Mutating a minibinder against a HEPN domain-containing protein

The target is a HEPN domain-containing protein from Alphaproteobacteria: MEPFVIQRQGFELKISSIEEAAALEAIGILNSSELIAWAGHMLNNGQYTASIDTLDDTPETSPERAHRLFKAATAELGVGVRSLHDAAFTAARVIIQQIADEEIDTEAGCQFLCHNFSLNSSQVGAASKFSEELGMREFVFLEHEMCHARAALQHPVPYDPGPPEVIKQEILSEAQRWLNANT

The starting binder is: MRGYFKELFFLAEEAVRTNDEEAWEELEDKKEEFKEWLKENGYLDSDDYDELVDDYTDETIERFQ

Co-folded model of the target and the binder:
Amino acid sequence: MEPFVIQRQGFELKISSIEEAAALEAIGILNSSELIAWAGHMLNNGQYTASIDTLDDTPETSPERAHRLFKAATAELGVGVRSLHDAAFTAARVIIQQIADEEIDTEAGCQFLCHNFSLNSSQVGAASKFSEELGMREFVFLEHEMCHARAALQHPVPYDPGPPEVIKQEILSEAQRWLNANT
Amino acid sequence: MRGYFKELFFLAEEAVRTNDEEAWEELEDKKEEFKEWLKENGYLDSDDYDELVDDYTDETIERFQ
């Protein structure tokens, strides 16, 4: 089956299975437009349920309905989300795999990973409370280091961790380490 | 030097997340350890990096608040 592709700032994310789509929906990454497009993609690939067919025809102005129909569709296909923790792990792996394979921009992918799976001020997503359990600490540190590296290019700063290209290589190495540890 | 910044980063995150007196004390102990390491390795003698450790730690705390 052809992967379903979503657009993000600076990269495209490939979603290669129903299980991956269900995980990404469960943690709030997929919006209603993307769920509707997913339904059309599924139909074009010969995957049919009544809920997929209905979701494909759902107006974008009905986000709650799109999410309900998506959950019904995955249930009709025999796919469930066992827990929010398992969904967060699966979703993180989708992103980390594509970072490691250099299919998405390293810096943008890391920023996206950290925004969805790590603690951030009072505005946290559903998956961010699992940051330690998911092993996100190194990615969060490296994202922070990238911020310092970018700042150092613009003015003298007290702490310069080195060129952004070095930190990008560290992110790639951590992505591979994470995949090896969590497969 | 970077190893110390990394330890400070994680200790600051833990201190903010838990707000435990023990976690804040561990952060302060590591800050002093890093400052002593900097003195032993000549960094504070050649340039004024006295505030470097404190500024990094404060910035990191702010990120997690």

All structures and effects on binding here are a prediction model's presumably reasonable guesses, not measurements.

What happens when the binder's Arg2 goes to Lys and Lys6 to His? In this first helix, Arg2 forms salt bridges with the target's Glu145 and Glu170, while Lys6 pairs with Glu138 and rests on Phe141. The candidate is a poorer predicted binder than its parent, the best design so far. Lys2 keeps only Glu170, and His6 offers Glu138 just a hydrogen bond, so weaker charge pairing may be responsible.

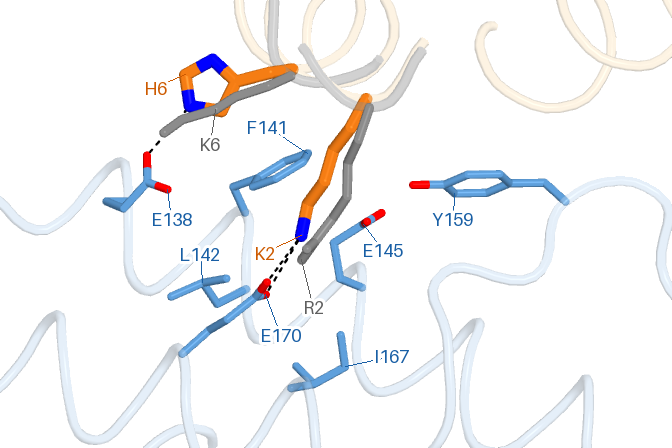
Arg2 to Lys and Lys6 to His near the target's Glu138, Phe141, Glu145 and Glu170, with old side chains gray, new ones orange and target residues blue. Throughout, dashed lines are the polar contacts of just the one model drawn; the discussion ignores those that don't recur across predictions.

How do Lys6 to Phe, Arg17 to Gln and Glu59 to Phe fare together? Besides Lys6's contacts, they involve Arg17's with the target's Leu119 and Glu132, and a hydrogen bond from Glu59, in the third helix, to the target's His148. The calculation strongly disfavors them. The binder cannot be placed reliably, so no contact explains why.

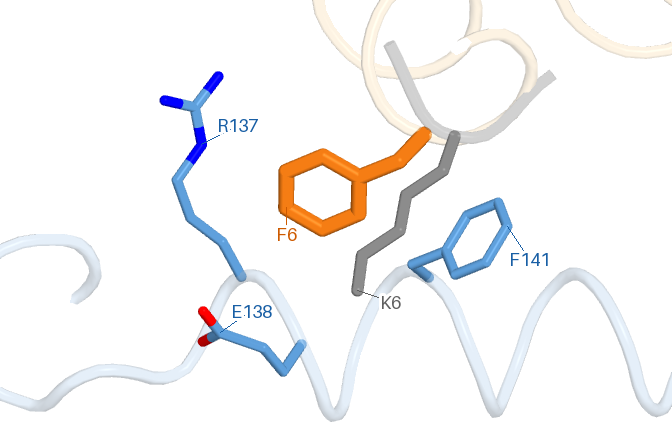
Lys6 to Phe beside the target's Arg137, Glu138 and Phe141.

What if Arg2 to Lys comes with Phe64 to Tyr, changing a residue near the binder's end that lies against the target's Val140? Predicted binding is poorer. Lys2 keeps both salt bridges this time, and Tyr64 moves to the target's Leu119. Either mutation could be responsible.

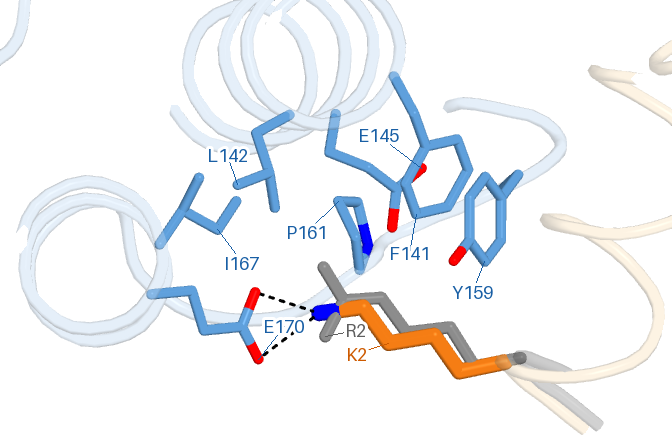
Arg2 to Lys near the target's Glu145 and Glu170.

What comes of Phe9 to Leu, Tyr56 to Phe and Glu59 to Phe? Phe9 covers the target's Val140, Phe141 and His144, Tyr56 meets His144, His148 and Tyr159, and Glu59 bonds to His148. This is a much poorer predicted binder. The binder shifts: Leu9 trades His144 for Arg137, and Phe56 and Phe59 touch only His144. Trimming the central side chains may unsettle the fit.

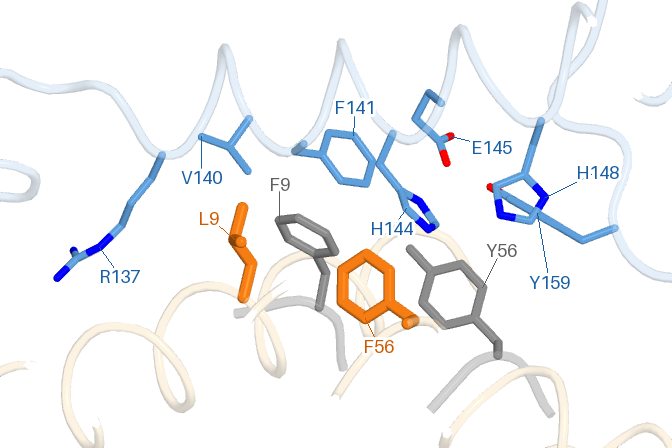
Phe9 to Leu and Tyr56 to Phe around the target's Phe141, His144 and Tyr159.

How does the binder respond to Glu13 to Leu with Phe64 to Tyr? Glu13 only grazes the target's Leu119, and Phe64 rests on Val140. The calculation favors the pair, which becomes the parent. Tyr64 stays on Val140, and Leu13 brushes it. Removing a charge beside a nonpolar patch may help, but the contacts change too little to say.

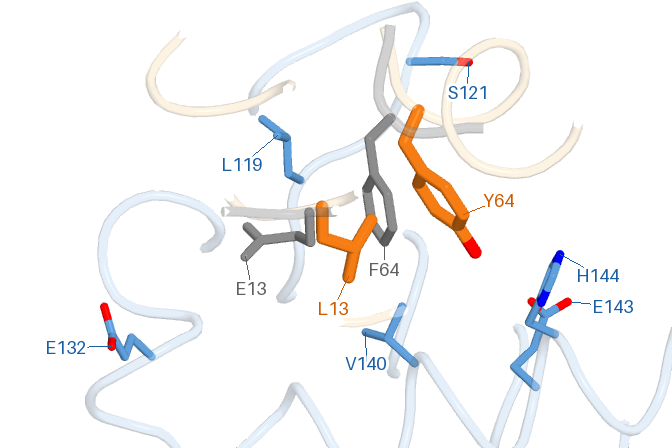
Phe64 to Tyr and Glu13 to Leu near the target's Leu119 and Val140.

What does Glu51 to Tyr do, at a third-helix position with no lasting target contact? Predicted binding is about the same, and the parent stays. Tyr51 finds no steady partner either, which probably explains the indifference.

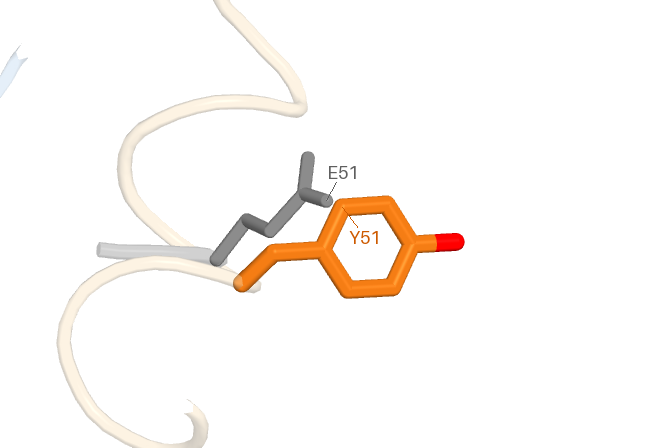
Glu51 to Tyr, with no target residue close enough to draw.

What is the effect of Arg2 to His and Arg63 to Lys? Arg2 pairs with the target's Glu145 and Glu170, and Arg63 with Glu143. The candidate is disfavored by the calculation. Lys63 keeps its salt bridge and adds a hydrogen bond to His144, but the short, mostly neutral His2 merely skims Glu145 and Tyr159, making it the likelier cause.

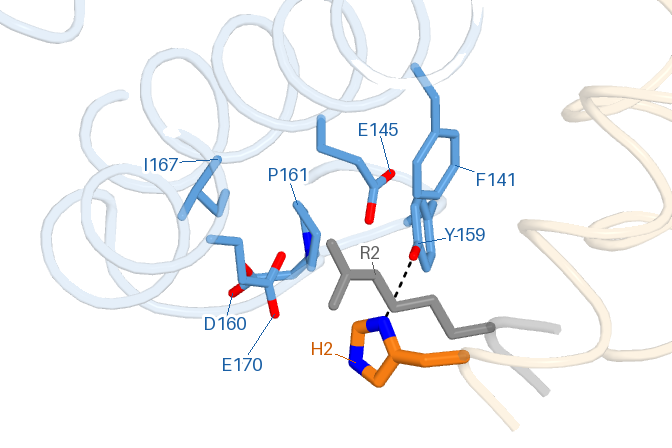
Arg2 to His near the target's Glu145, Tyr159 and Glu170.

Where do Lys6 to Val and Tyr64 to Arg lead? Lys6 contacts the target's Glu138 and Phe141, and Tyr64 lies on Val140. Predicted binding falls sharply, and no dependable bound structure emerges. Valine cannot pair with a charge and arginine is a poor match for a nonpolar surface, but both explanations are conjecture.

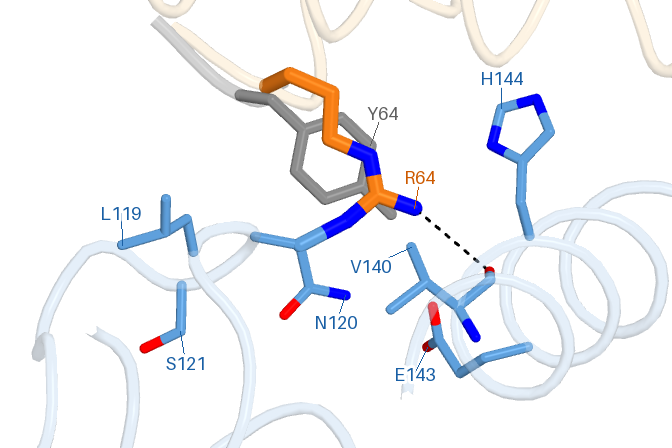
Tyr64 to Arg near the target's Val140, Glu143 and His144.

What follows from Phe5 to Met, Phe9 to Tyr and Tyr56 to His? Phe5 leans on the target's loop residue Tyr159, Phe9 covers Val140, Phe141 and His144, and Tyr56 spans His144, His148 and Tyr159. The calculation strongly disfavors the result. Met5 retains Tyr159, but Tyr9 loses His144, His56 hardly reaches it, and the binder's Glu59 releases His148. Thinner packing around these histidines is a plausible cause.

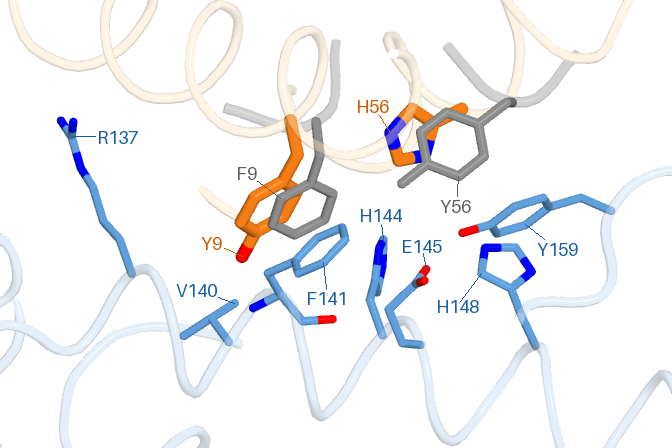
Phe9 to Tyr and Tyr56 to His around the target's His144, His148 and Tyr159.

How do Glu59 to Gln and Arg63 to Gly compare with the parent, where these residues bond to the target's His148 and Glu143, respectively? They make a poorer predicted binder. Gln59 scarcely touches His148, and Gly63 has only a backbone hydrogen bond to Ser121, apparently too little to replace the lost side-chain interactions.

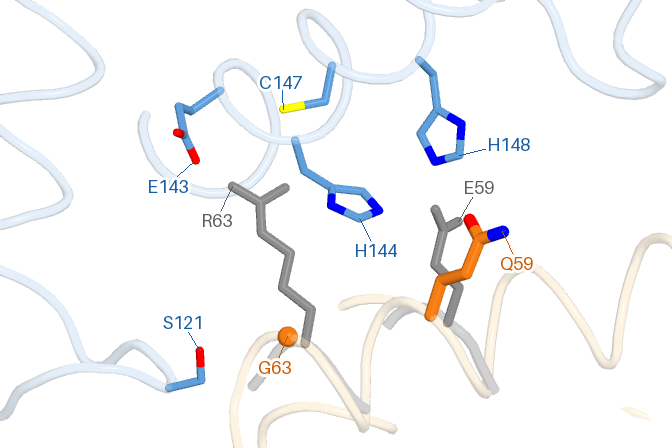
Arg63 to Gly and Glu59 to Gln near the target's Ser121, Glu143 and His148.

What does Lys6 to Phe do alone, replacing the residue that pairs with the target's Glu138 and lies on Phe141? It is heavily disfavored by the calculation. Phe6 keeps Phe141, but the salt bridge disappears and the binder's Tyr64 leaves Val140. In this parent, the ring seems to gain nothing that offsets those losses.

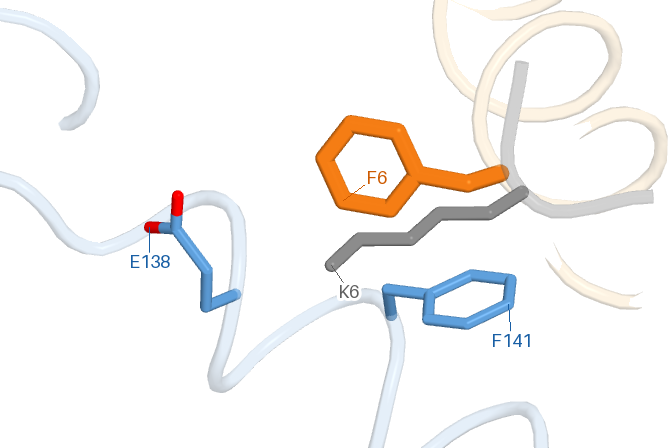
Lys6 to Phe beside the target's Glu138 and Phe141.

What about Phe10 to Ile, where the ring lies against the target's Arg137 and Phe141? Predicted binding weakens. Ile10 loses Phe141 and only grazes Arg137, which now pairs with the binder's Glu14 but also sits near the like-charged Arg17 of the binder. A short, branched side chain probably cannot replace the ring's broad face.

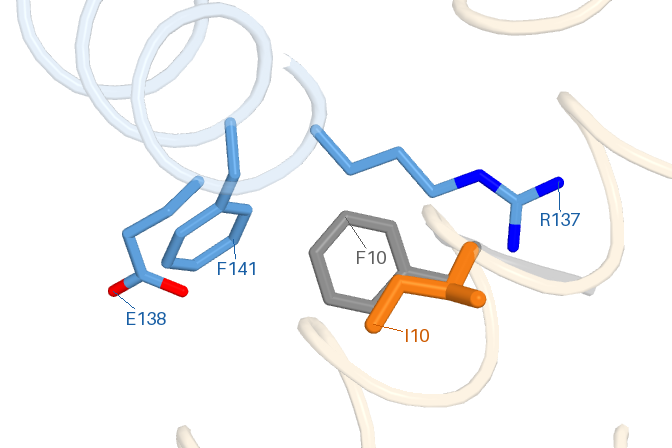
Phe10 to Ile near the target's Arg137 and Phe141.

What happens with Glu51 to Tyr, Asp55 to Gly and Glu59 to Phe? Of these third-helix acids, only Glu59 has a steady target partner, His148. The candidate is a better predicted binder and becomes the parent. Phe59 lies across the target's His144, Cys147 and His148, while Tyr51 meets Pro158 and Gly55 brushes it. Elsewhere, the binder's Thr60 gains His144 and Arg2 gains Phe141, while Leu52, Tyr56 and Tyr64 give up Pro158, His144 and Val140, respectively.

Glycine may let the helix settle closer so that both new rings can pack. That would fit Tyr51 doing nothing alone and Phe59 appearing in disfavored candidates, but no mutation can be credited separately.

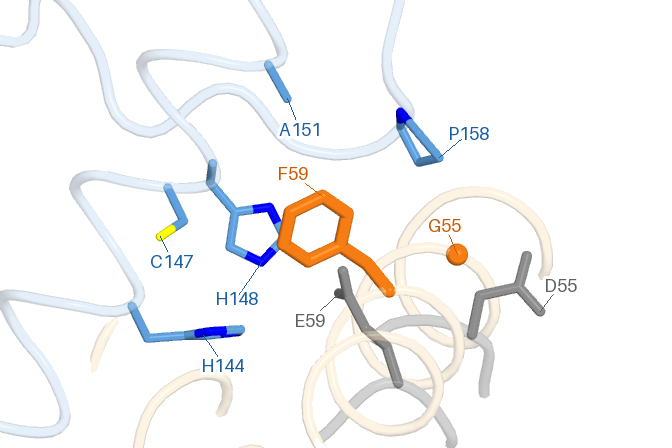
Glu59 to Phe and Asp55 to Gly near the target's His144, Cys147, His148 and Pro158.

How do Lys6 to His, Phe10 to Tyr and Tyr64 to Leu fare? Lys6 contacts the target's Glu138 and Phe141, Phe10 meets Arg137 and Phe141, and Tyr64 now sits at Asn120 and Ser121. Predicted binding is much poorer. His6 and Tyr10 both hydrogen-bond to Glu138, but Tyr10 loses Phe141, Leu64 barely reaches its neighbors, and the binder's Phe59 slips off Cys147. The hydrogen bonds seem not to repay the lost packing and salt bridge.

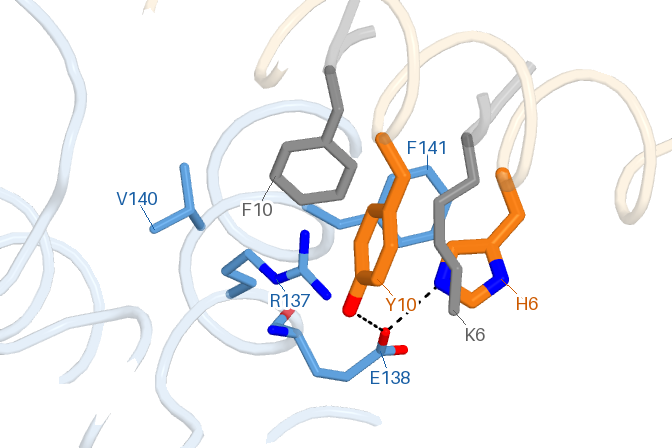
Phe10 to Tyr and Lys6 to His near the target's Arg137, Glu138 and Phe141.

What does Lys6 to Phe do in the current parent, where the lysine still contacts the target's Glu138 and Phe141? The calculation favors it, and it is carried forward. Phe6 packs against both Arg137 and Phe141, and the binder's Arg2 leaves Glu145 and Glu170 to take over Glu138. The binder's Phe5 also gains Phe141, and Phe10 gains Val140. This same mutation was strongly disfavored before the third helix changed. That change may have repositioned the binder so that the ring fits and Glu138 keeps a partner.

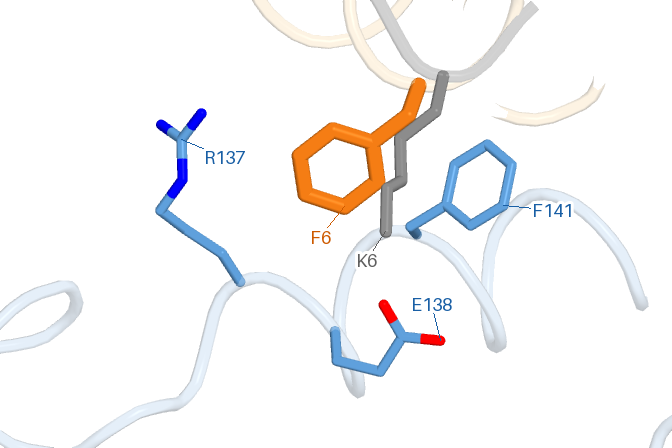
Lys6 to Phe beside the target's Arg137, Glu138 and Phe141.

What results from Phe10 to Trp and Phe59 to Tyr? Phe10 rests on the target's Arg137 and Val140, and Phe59 on His144, Cys147, His148 and Ala151. The pair is disfavored by the calculation. Trp10 keeps its partners and adds a hydrogen bond to Arg137's backbone, whereas Tyr59 loses Cys147 and Ala151. Its hydroxyl may suit that nonpolar spot poorly, though the tryptophan could also contribute.

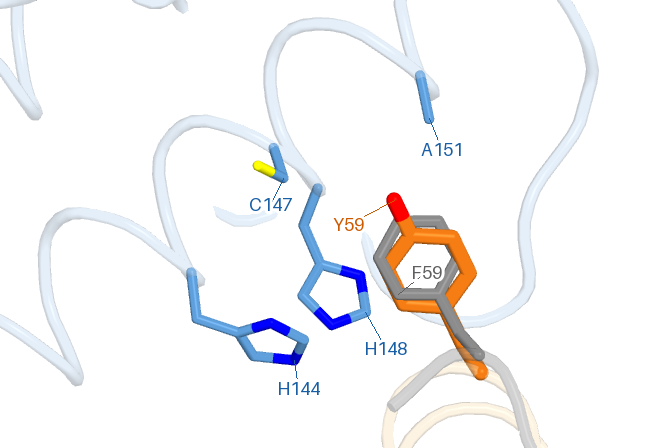
Phe59 to Tyr near the target's His144, Cys147, His148 and Ala151.

The best design overall carries Lys6 to Phe, Glu13 to Leu, Glu51 to Tyr, Asp55 to Gly, Glu59 to Phe and Phe64 to Tyr. It is a far better predicted binder than the start, with a confidently modelled interface.

Its sequence is: MRGYFFELFFLALEAVRTNDEEAWEELEDKKEEFKEWLKENGYLDSDDYDYLVDGYTDFTIERYQ

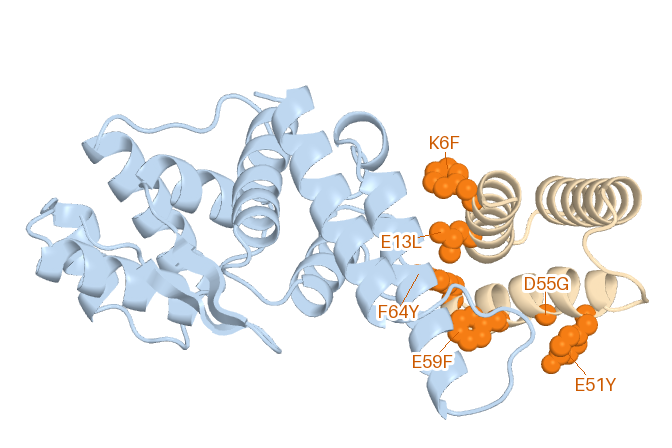
The final complex, with the target pale blue, the binder pale orange and side chains that differ from the start as orange spheres.

Against this target, the predictions favor aromatic rings flanked by positive charges. On the binder's first helix, phenylalanines at 5, 6, 9 and 10 cover the target's Arg137, Val140, Phe141, His144 and Tyr159. On the third, Phe59 covers the target's His144, Cys147, His148 and Ala151, supported by Thr60 at His144, while Tyr51, Leu52 and Tyr56 meet the loop from Val157 to Tyr159. The binder's Arg2 and Arg63 pair with the target's Glu138 and Glu143, and its Tyr64 rests on Asn120 and Ser121.

The predictions argue against shrinking Phe10 and, from combined mutations only, against replacing Phe9, Tyr56 or these two arginines, or adding a hydroxyl to Phe59. They favor Phe6 only once Tyr51, Gly55 and Phe59 are present; without them, they favor a lysine there to pair with the target's Glu138.